# Fitting a minibinder to a sigma 54-interacting regulator

The target is a sigma 54-interacting transcriptional regulator from Enterobacteriaceae, possibly a single domain of it. Its site runs from an N-terminal stretch (V3 to T9) along a helical face (T11 to A23) into a loop (S24 to R26), and includes R114 and L116 on a strand.

Target sequence: LNVLISGETGTGKELVAKAIHEASPRAVNPLVYLNCAALPESVAESELFGHVKGAVTGAISNRSGKFEMADNGTLFLDEIGELSLALQAKLLRVLQYGDIQRVGDDRSLRVDVRVLAAT

The starting binder, 90 residues long: QEFDFDKMSALIVIRENPDGSFDVKVYEIDKDGLELLRKGKAESVEELKEFLSPYLKQFPNVLFGLVLPGDDVKMAGGDDPEKALEELLQ

Predicted starting complex, target first:
């Protein structure tokens, strides 16, 4: 993770992420938001990385995750401390190598995402 | 790096262009979000420091974001804004 912003609420921190994104070469690409609070780990993992049909409860179809949606853009992760330590470790590996796997799928996808995080 | 947003009174976003110039936006941070106070361009680090000097004196805690030509982002900040700016520009 390149940047960690701490604070009491998420609305002001989201605006910082927007200001940085708009000043960057990625401004024409997506800025994708995910609030990590109050999600079970399996839901948060599926939101981040997507899933294949049947991989998680209620997965009636394949679904792209936030990393795929933010490809070539910026992903803002609010309340990142709510993720389990295991999921935070997986996230760091994704940032280091640039590969993701949808939940339930062994194939890797390459992404180029700038991540900004807040707690 | 970690920054305490609740303590910050201003956000200064700087884009370093390939020609060495800077595009700058100065925001005040308040309970309603970000308020743009000024934007402008500086042709050198010296001009950038002159442009920012009044705001560094006005605001007790400043968060800086610097977007580099190669798509990297650097951040600095704290209760010594002049020191934070120097660290940012190294």
């Amino acid at each position: 993770l390149n940047v960690l912003i701490s604070g009491e609420t998420g609305t002001g921190k989201e605006l910082v992420a927007k200001a940085i994104h708009e000043a960057s070469p990625r401004a024409v690409n997506p800025l994708v938001y995910l609030n990590c609070a109050a999600l079970p780990e399996s839901v948060a993992e599926s939101e981040l990385f997507g899933h294949v049909k049947g991989a998680v409860t209620g997965a009636i179809s394949n679904r792209s995750g936030k990393f795929e949606m933010a490809d070539n853009g910026t992903l803002f992760l609010d309340e990142i401390g709510e993720l389990s330590l295991a999921l935070q470790a997986k996230l760091l590996r994704v940032l280091q190598y640039g590969d993701i796997q949808r939940v339930g799928d062994d194939r890797s996808l390459r992404v180029d995402v700038r991540v900004l995080a807040a707690t | 790096q970690e920054f305490d947003f609740d303590k910050m009174s201003a956000l200064i976003v700087i884009r370093e262009n390939p020609d060495g110039s800077f595009d700058v936006k100065v925001y005040e941070i308040d309970k309603d979000g970000l308020e743009l106070l000024r934007k402008g361009k500086a042709e050198s680090v010296e001009e950038l420091k002159e442009f920012l000097s009044p705001y560094l004196k006005q605001f007790p805690n400043v968060l800086f974001g610097l977007v580099l030509p190669g798509d990297d982002v650097k951040m600095a900040g704290g209760d010594d804004p002049e020191k934070a700016l120097e660290e940012l520009l190294q």

Every structure here is computed, and every verdict on binding is a prediction from a modeled interface, not a measurement. Each trial makes several replacements in the template, the best design so far, and is compared with it. From here on, residues belong to the binder unless marked as the target's.

## The first contacts along the loop and sheet

What follows from D4→H, D6→V, L11→R and Y27→W? The variant is predicted to bind much more weakly, and it has no reliable pose. In the template, L11 and Y27 rest on the target's helical V16 and A19, while D6 hydrogen-bonds to the backbone of target E8. A charged arginine against valine is a plausible problem, as is a bulkier ring, but neither is tested alone.

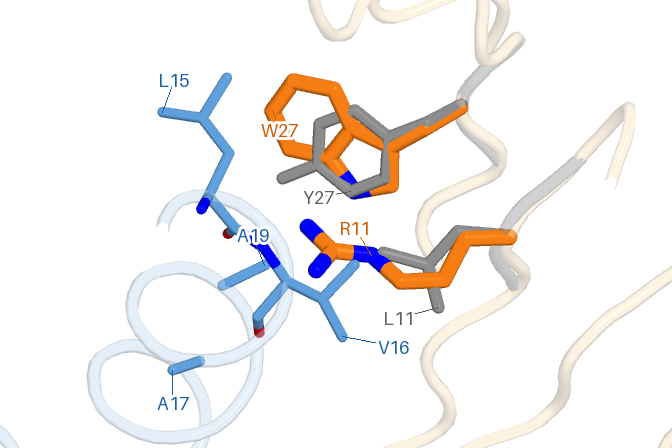
L11→R and Y27→W laid onto the earlier pose near target L15, V16 and A19, with old side chains gray, new ones orange and target residues blue. Dashes in these pictures mark polar contacts in a single prediction; only those that persist from model to model count as bonds in the text.

How does the binder fare with Q1→M, R15→K, D32→G and V67→P? Predicted binding is far weaker, with no dependable placement on the target. V67, on strand 4, normally sits against target A23 and S24. Proline lacks the backbone NH that strand pairing uses, so it may disturb the sheet there.

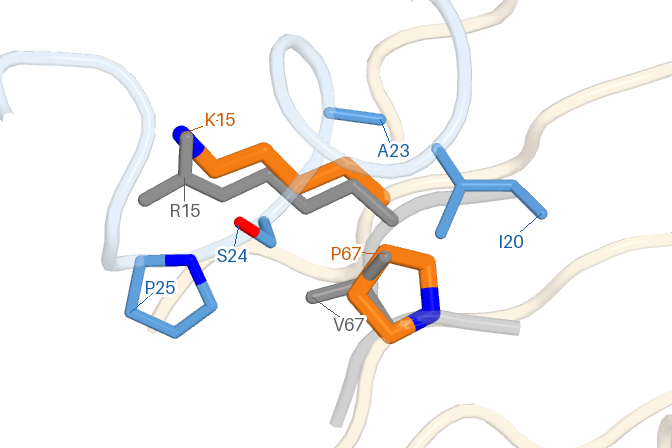
V67→P and R15→K beside target I20, A23, S24 and P25.

What about V67→H with D72→I? This pair is also predicted to bind much more weakly, and its position on the target is uncertain. D72 only grazes target R114 in the template, so suspicion falls more on the polar histidine ring, which may fit poorly against target A23 and S24.

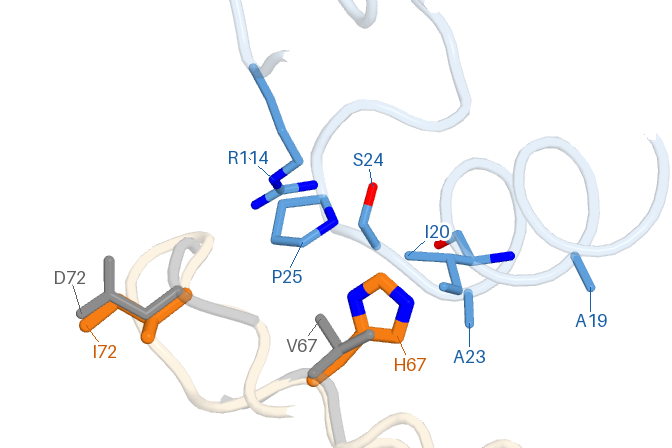
V67→H and D72→I laid onto the earlier pose near target A23, S24 and R114.

Where do G33→R and V67→I lead? The design is predicted to bind more tightly and becomes the template. Position 33 still only brushes target L15, and I67 meets target A23 and S24 just as valine does. The contacts do not explain the gain, though isoleucine suits a strand and may fill the space a little better.

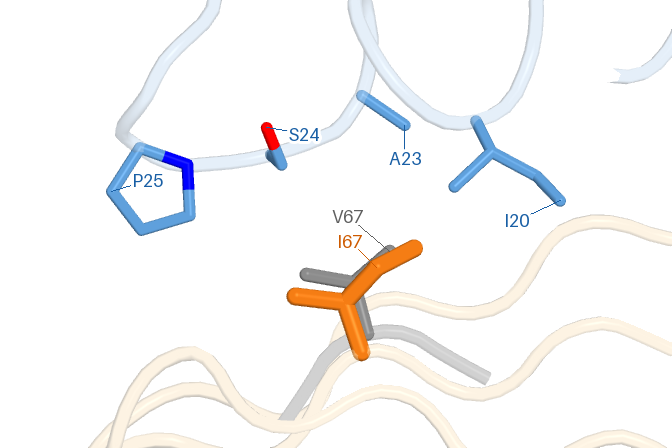
V67→I beside target I20, A23, S24 and P25.

## The N-terminal loop and its neighbors

What is the effect of Q1→E, F3→I, F5→I and R15→V? The variant is predicted to bind more weakly. The isoleucines keep their backbone hydrogen bonds, but position 1 loses its bond to target L4, and position 3 no longer lies against target V3. On strand 1, V15 touches target A23 but gives up arginine's hydrogen bond to that backbone and its reach to target P25. Y27 and M75 also lose contact with target A19 and I20, respectively, so the cost may be spread widely.

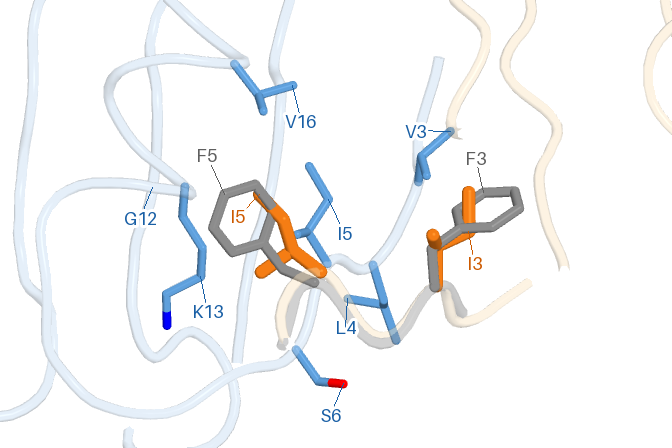
F5→I and F3→I near target V3, L4, I5, S6 and V16.

How do F3→L, F5→S, L11→V and V73→F turn out? Much weaker binding is predicted, and no trustworthy pose emerges. The template's F5 nestles among target I5, G12, K13 and V16, a patch that a small polar serine would cover poorly. L11→V shortens another partner of target V16, while F73 might crowd target I20 and R114.

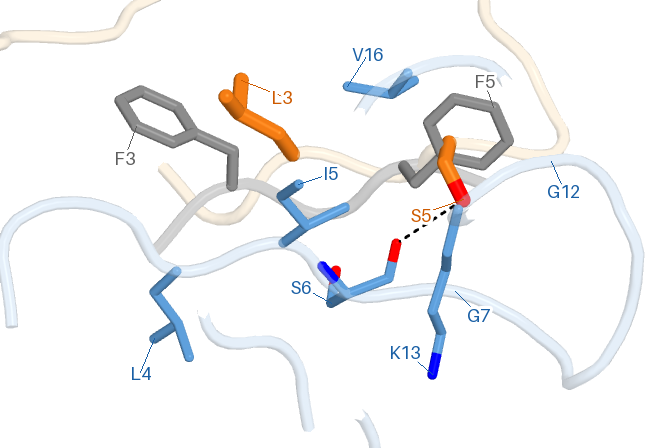
F5→S and F3→L near target L4, I5, G12, K13 and V16.

What happens with Y27→Q and D71→L? The binder is predicted to bind far more weakly, without a well-defined pose. In the template, D71 on strand 5 forms salt bridges with target R26 and R114, which leucine cannot do. Glutamine also removes the ring that covers target A19, so either loss could matter.

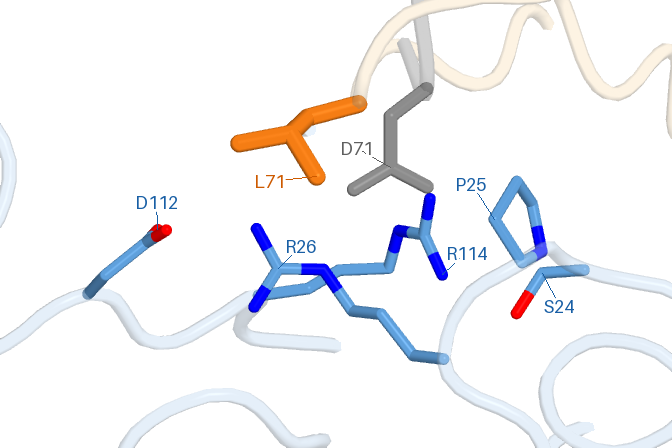
D71→L laid onto the earlier pose near target P25, R26 and R114.

What comes of F5→V, K25→R, G65→A and G70→D? Tighter binding is predicted, and this design becomes the template. V5 keeps the backbone bond to target S6 and still meets target I5, G12 and V16, though not K13. R25 and V13 now reach target A23, and A65's methyl group touches target I20, which V73 leaves. D70 makes no lasting contact. Fuller coverage of the helix may be the reason, but the credit is shared.

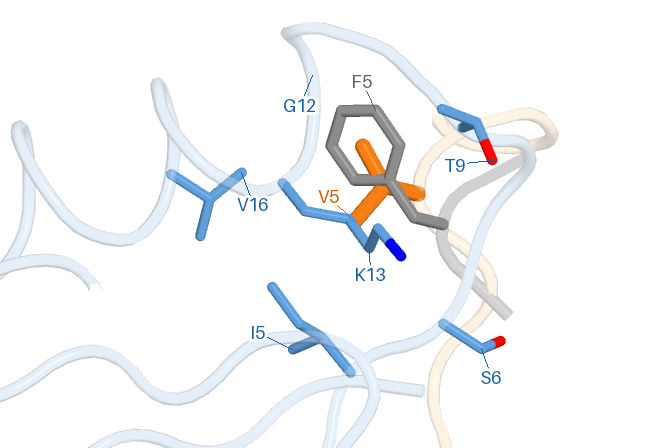
F5→V among target I5, S6, G12, K13 and V16.

Do Q1→R and F3→Y make a difference? Predicted binding is about the same, so the template stays. Position 1 only skims target L4 in either form, and Y3 retains the backbone-to-backbone bond with target S6, which needs no particular side chain.

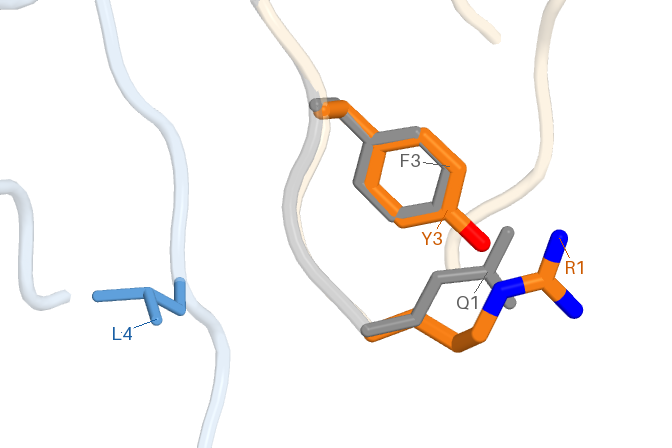
F3→Y and Q1→R near target L4.

## Across the sheet to strand 5

What do R15→K, R25→K, R33→E and V73→I do together? The variant is predicted to bind about as tightly as the template and is not kept. K15 still lies against target P25, and position 33 remains at the fringe of target L15 despite its reversed charge. K25 and V13 let go of target A23, I73 of target V3 and M75 of target I5, so these contacts seem individually dispensable here.

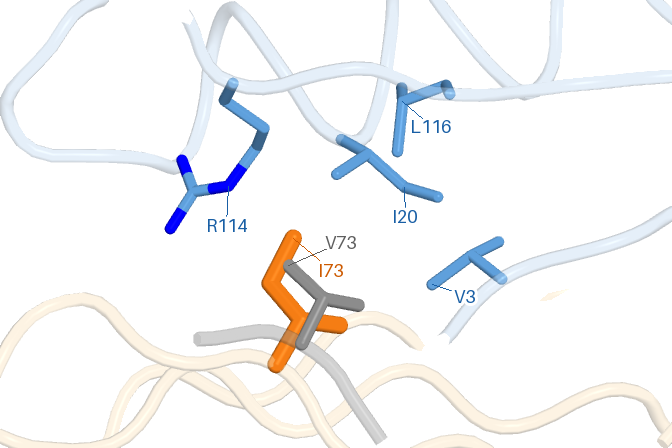
V73→I near target V3, I20, R114 and L116.

How does the set V5→F, I67→E, V73→I and M75→V compare? It is predicted to bind much more weakly. E67 gains a salt bridge with target R114 but abandons target I20 and A23, and the shorter V75 loses methionine's hold on target V3, I5 and I20. F5 trades target I5 and the S6 backbone bond for G7 and K13, while E2 and D6 lose hydrogen bonds. The new charge pair apparently cannot repay so much lost packing and bonding.

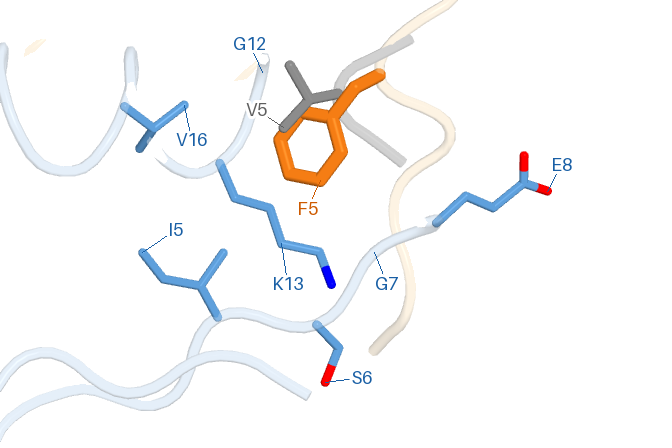
V5→F near target I5, S6, G7, K13 and V16, with the old binder laid onto the new pose.

What results from Q1→M and D72→E? Predicted binding is essentially unchanged, and the template stands. M1 is as marginal to target L4 as glutamine is, and E72 drops aspartate's contact with target L1. Both positions appear to lie at the rim.

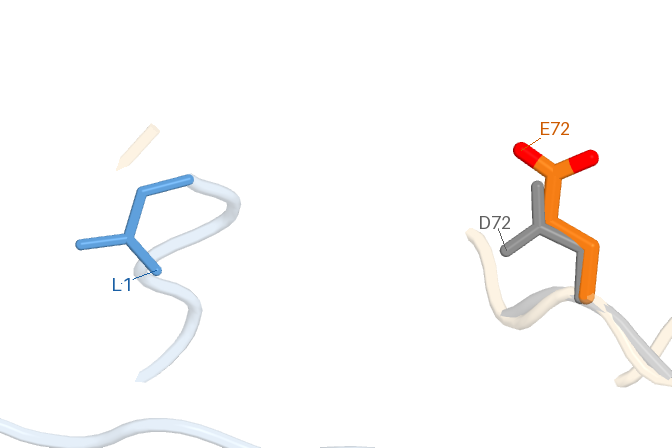
D72→E near target L1.

What is the outcome of D4→E, R33→L, D71→A and D72→F? Far weaker binding is predicted. The pose shifts, and none of the new side chains keeps a steady contact. Alanine cannot reproduce D71's salt bridges with target R26 and R114, and the backbone bond to R114 goes too. At the other end, V5 comes away from target I5 and V16. As with D71→L, removing the acid may release an anchor.

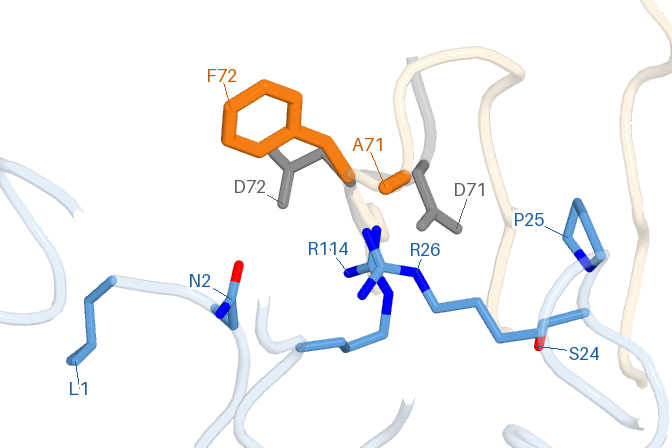
D71→A and D72→F near target L1, P25, R26 and R114.

What do F3→P and D71→E bring? The design is predicted to bind much more tightly and takes over as the template. P3 preserves the hydrogen bonds to target S6, and its ring may stiffen the loop. The longer E71 lies against target P25 and keeps the salt bridge with target R26 and the backbone bond to R114, though not the R114 salt bridge. E2 moves from target S6 onto V3 and I5, while V5 swaps target I5 for K13. Either replacement, or both, could drive the gain.

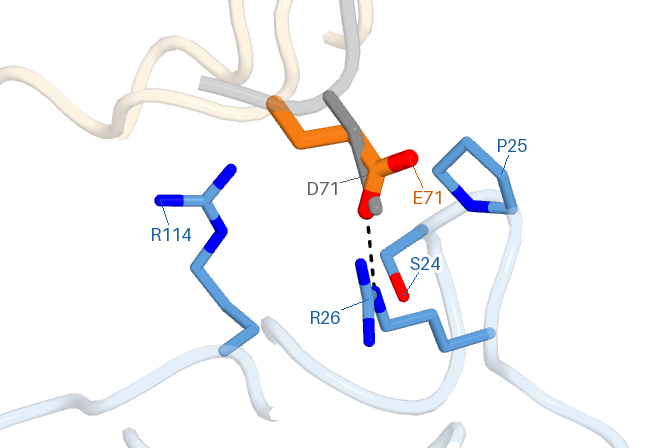
D71→E beside target S24, P25, R26 and R114.

## The two ends of the interface

How do R15→K and R33→E affect this template? The prediction hardly moves, and neither is carried forward. Lysine again matches arginine against target P25, and E33 stays peripheral to target L15. E2 exchanges target L4 for S6 and T119 at no evident cost. A positive charge at 33 seems unnecessary.

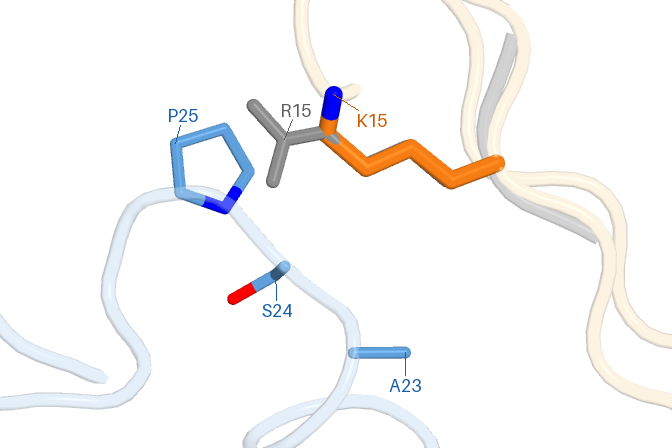
R15→K beside target A23, S24 and P25.

Where do D4→Y, V5→Q, E71→T and V73→I leave the binder? It is predicted to bind much more weakly. The pose moves, and the polar Q5 loses the target S6 backbone bond and the packing on target G12 and K13. T71 hydrogen-bonds to target R114 but has no charge to pair with R26. I73 leaves target L4 and I20 for V3, and E2 loses its packing. Both ends seem to loosen at once.

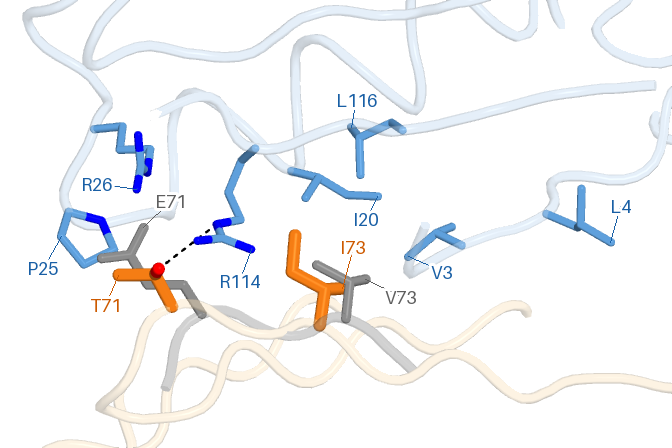
E71→T and V73→I near target V3, I20, P25, R26 and R114.

What does P3→G do alongside E71→D? Weaker binding is predicted. D71 recovers the salt bridge with target R114 but leaves target P25. G3 keeps the backbone-to-backbone bond with target S6, yet E2 comes off target V3, L4 and I5. Glycine's flexibility may let the loop rearrange, and new contacts from D4, V5 and D6 evidently do not compensate.

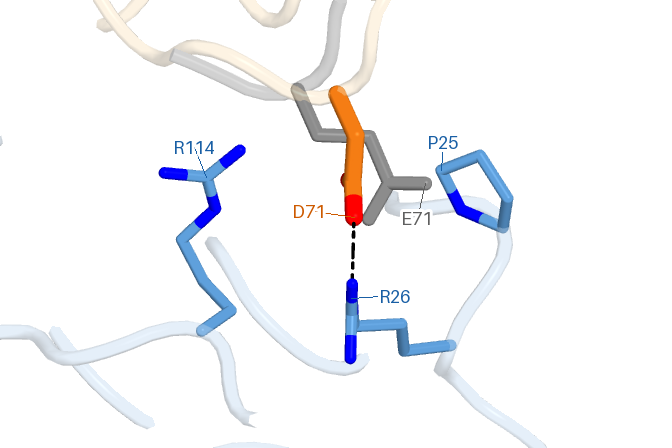
E71→D beside target P25, R26 and R114.

And P3→L with E71→D? This variant too is predicted to bind more weakly. L3 keeps proline's hydrogen bonds to target S6 and V5 gains target I5 and V16, but E2 loses the same packing and D71 again misses target P25. Because both positions change together, the shares of proline and glutamate remain unresolved.

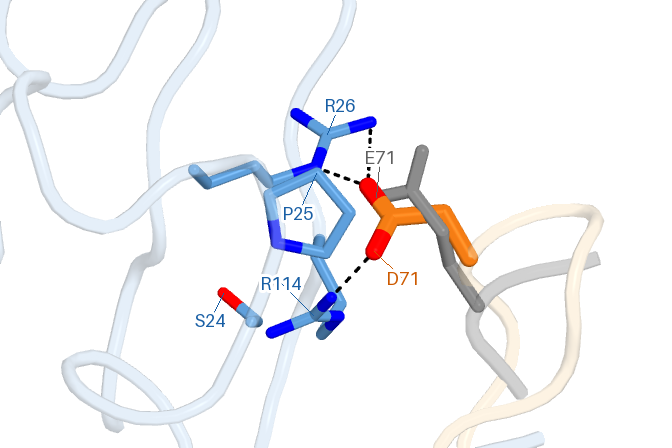
E71→D near target S24, P25, R26 and R114.

What happens on making E2→D and R15→A? Predicted binding weakens. The shorter D2 reaches target V3 but not L4 or I5, and A15 loses target P25, only brushing A23. A new salt bridge between D72 and target R114 does not offset this, which suggests that side-chain length matters at one or both positions.

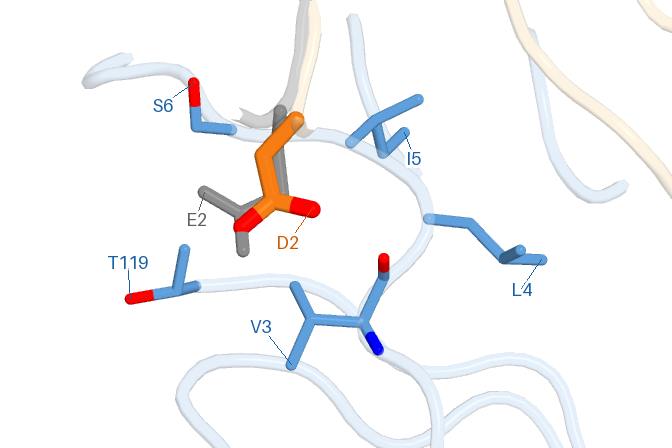
E2→D near target V3, L4, I5 and S6.

## What the target wants

The best design carries F3→P, F5→V, K25→R, G33→R, G65→A, V67→I, G70→D and D71→E. It has a confidently modeled interface and is predicted to bind much more tightly than the starting binder.

Its sequence: QEPDVDKMSALIVIRENPDGSFDVRVYEIDKDRLELLRKGKAESVEELKEFLSPYLKQFPNVLFALILPDEDVKMAGGDDPEKALEELLQ

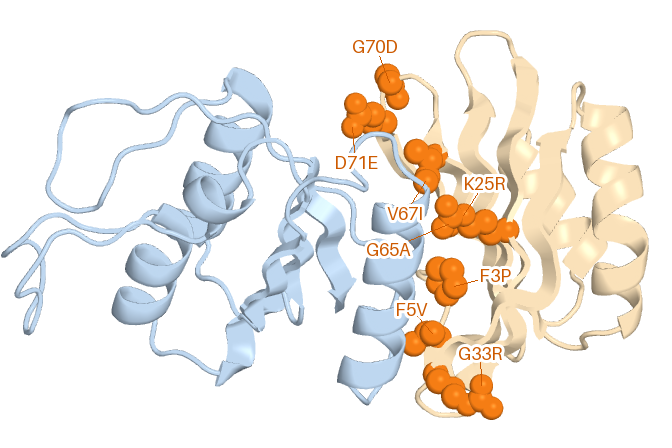
The whole final complex, with the target pale blue, the binder pale orange and side chains that differ from the start as orange spheres.

The predictions favor a binder held at both ends of a largely nonpolar face. At one end, the N-terminal loop pairs its backbone with target S6. The favored form has glutamate at 2 lying along target V3 to I5, proline at 3 and a nonpolar residue such as valine at 5. At the other end, position 71 calls for an acid facing target R26, with glutamate favored in combination with P3.

Between them, the favored sheet covers the target helix with L11 on V16, Y27 on A19, A65 and I67 on I20, and I67 also on A23. V73 and M75 add nonpolar packing on target L4 and I20. A long arginine or lysine at 15 reaches target P25, whereas positions 1 and 33 appear tolerant.

The predictions argue against uncharged residues at 71, polar ones at 5, proline, histidine or glutamate at 67, and short side chains at 2, 15 or 75. They also disfavor gaining a salt bridge at the expense of packing. Since every trial combines replacements, these preferences are inferences from patterns.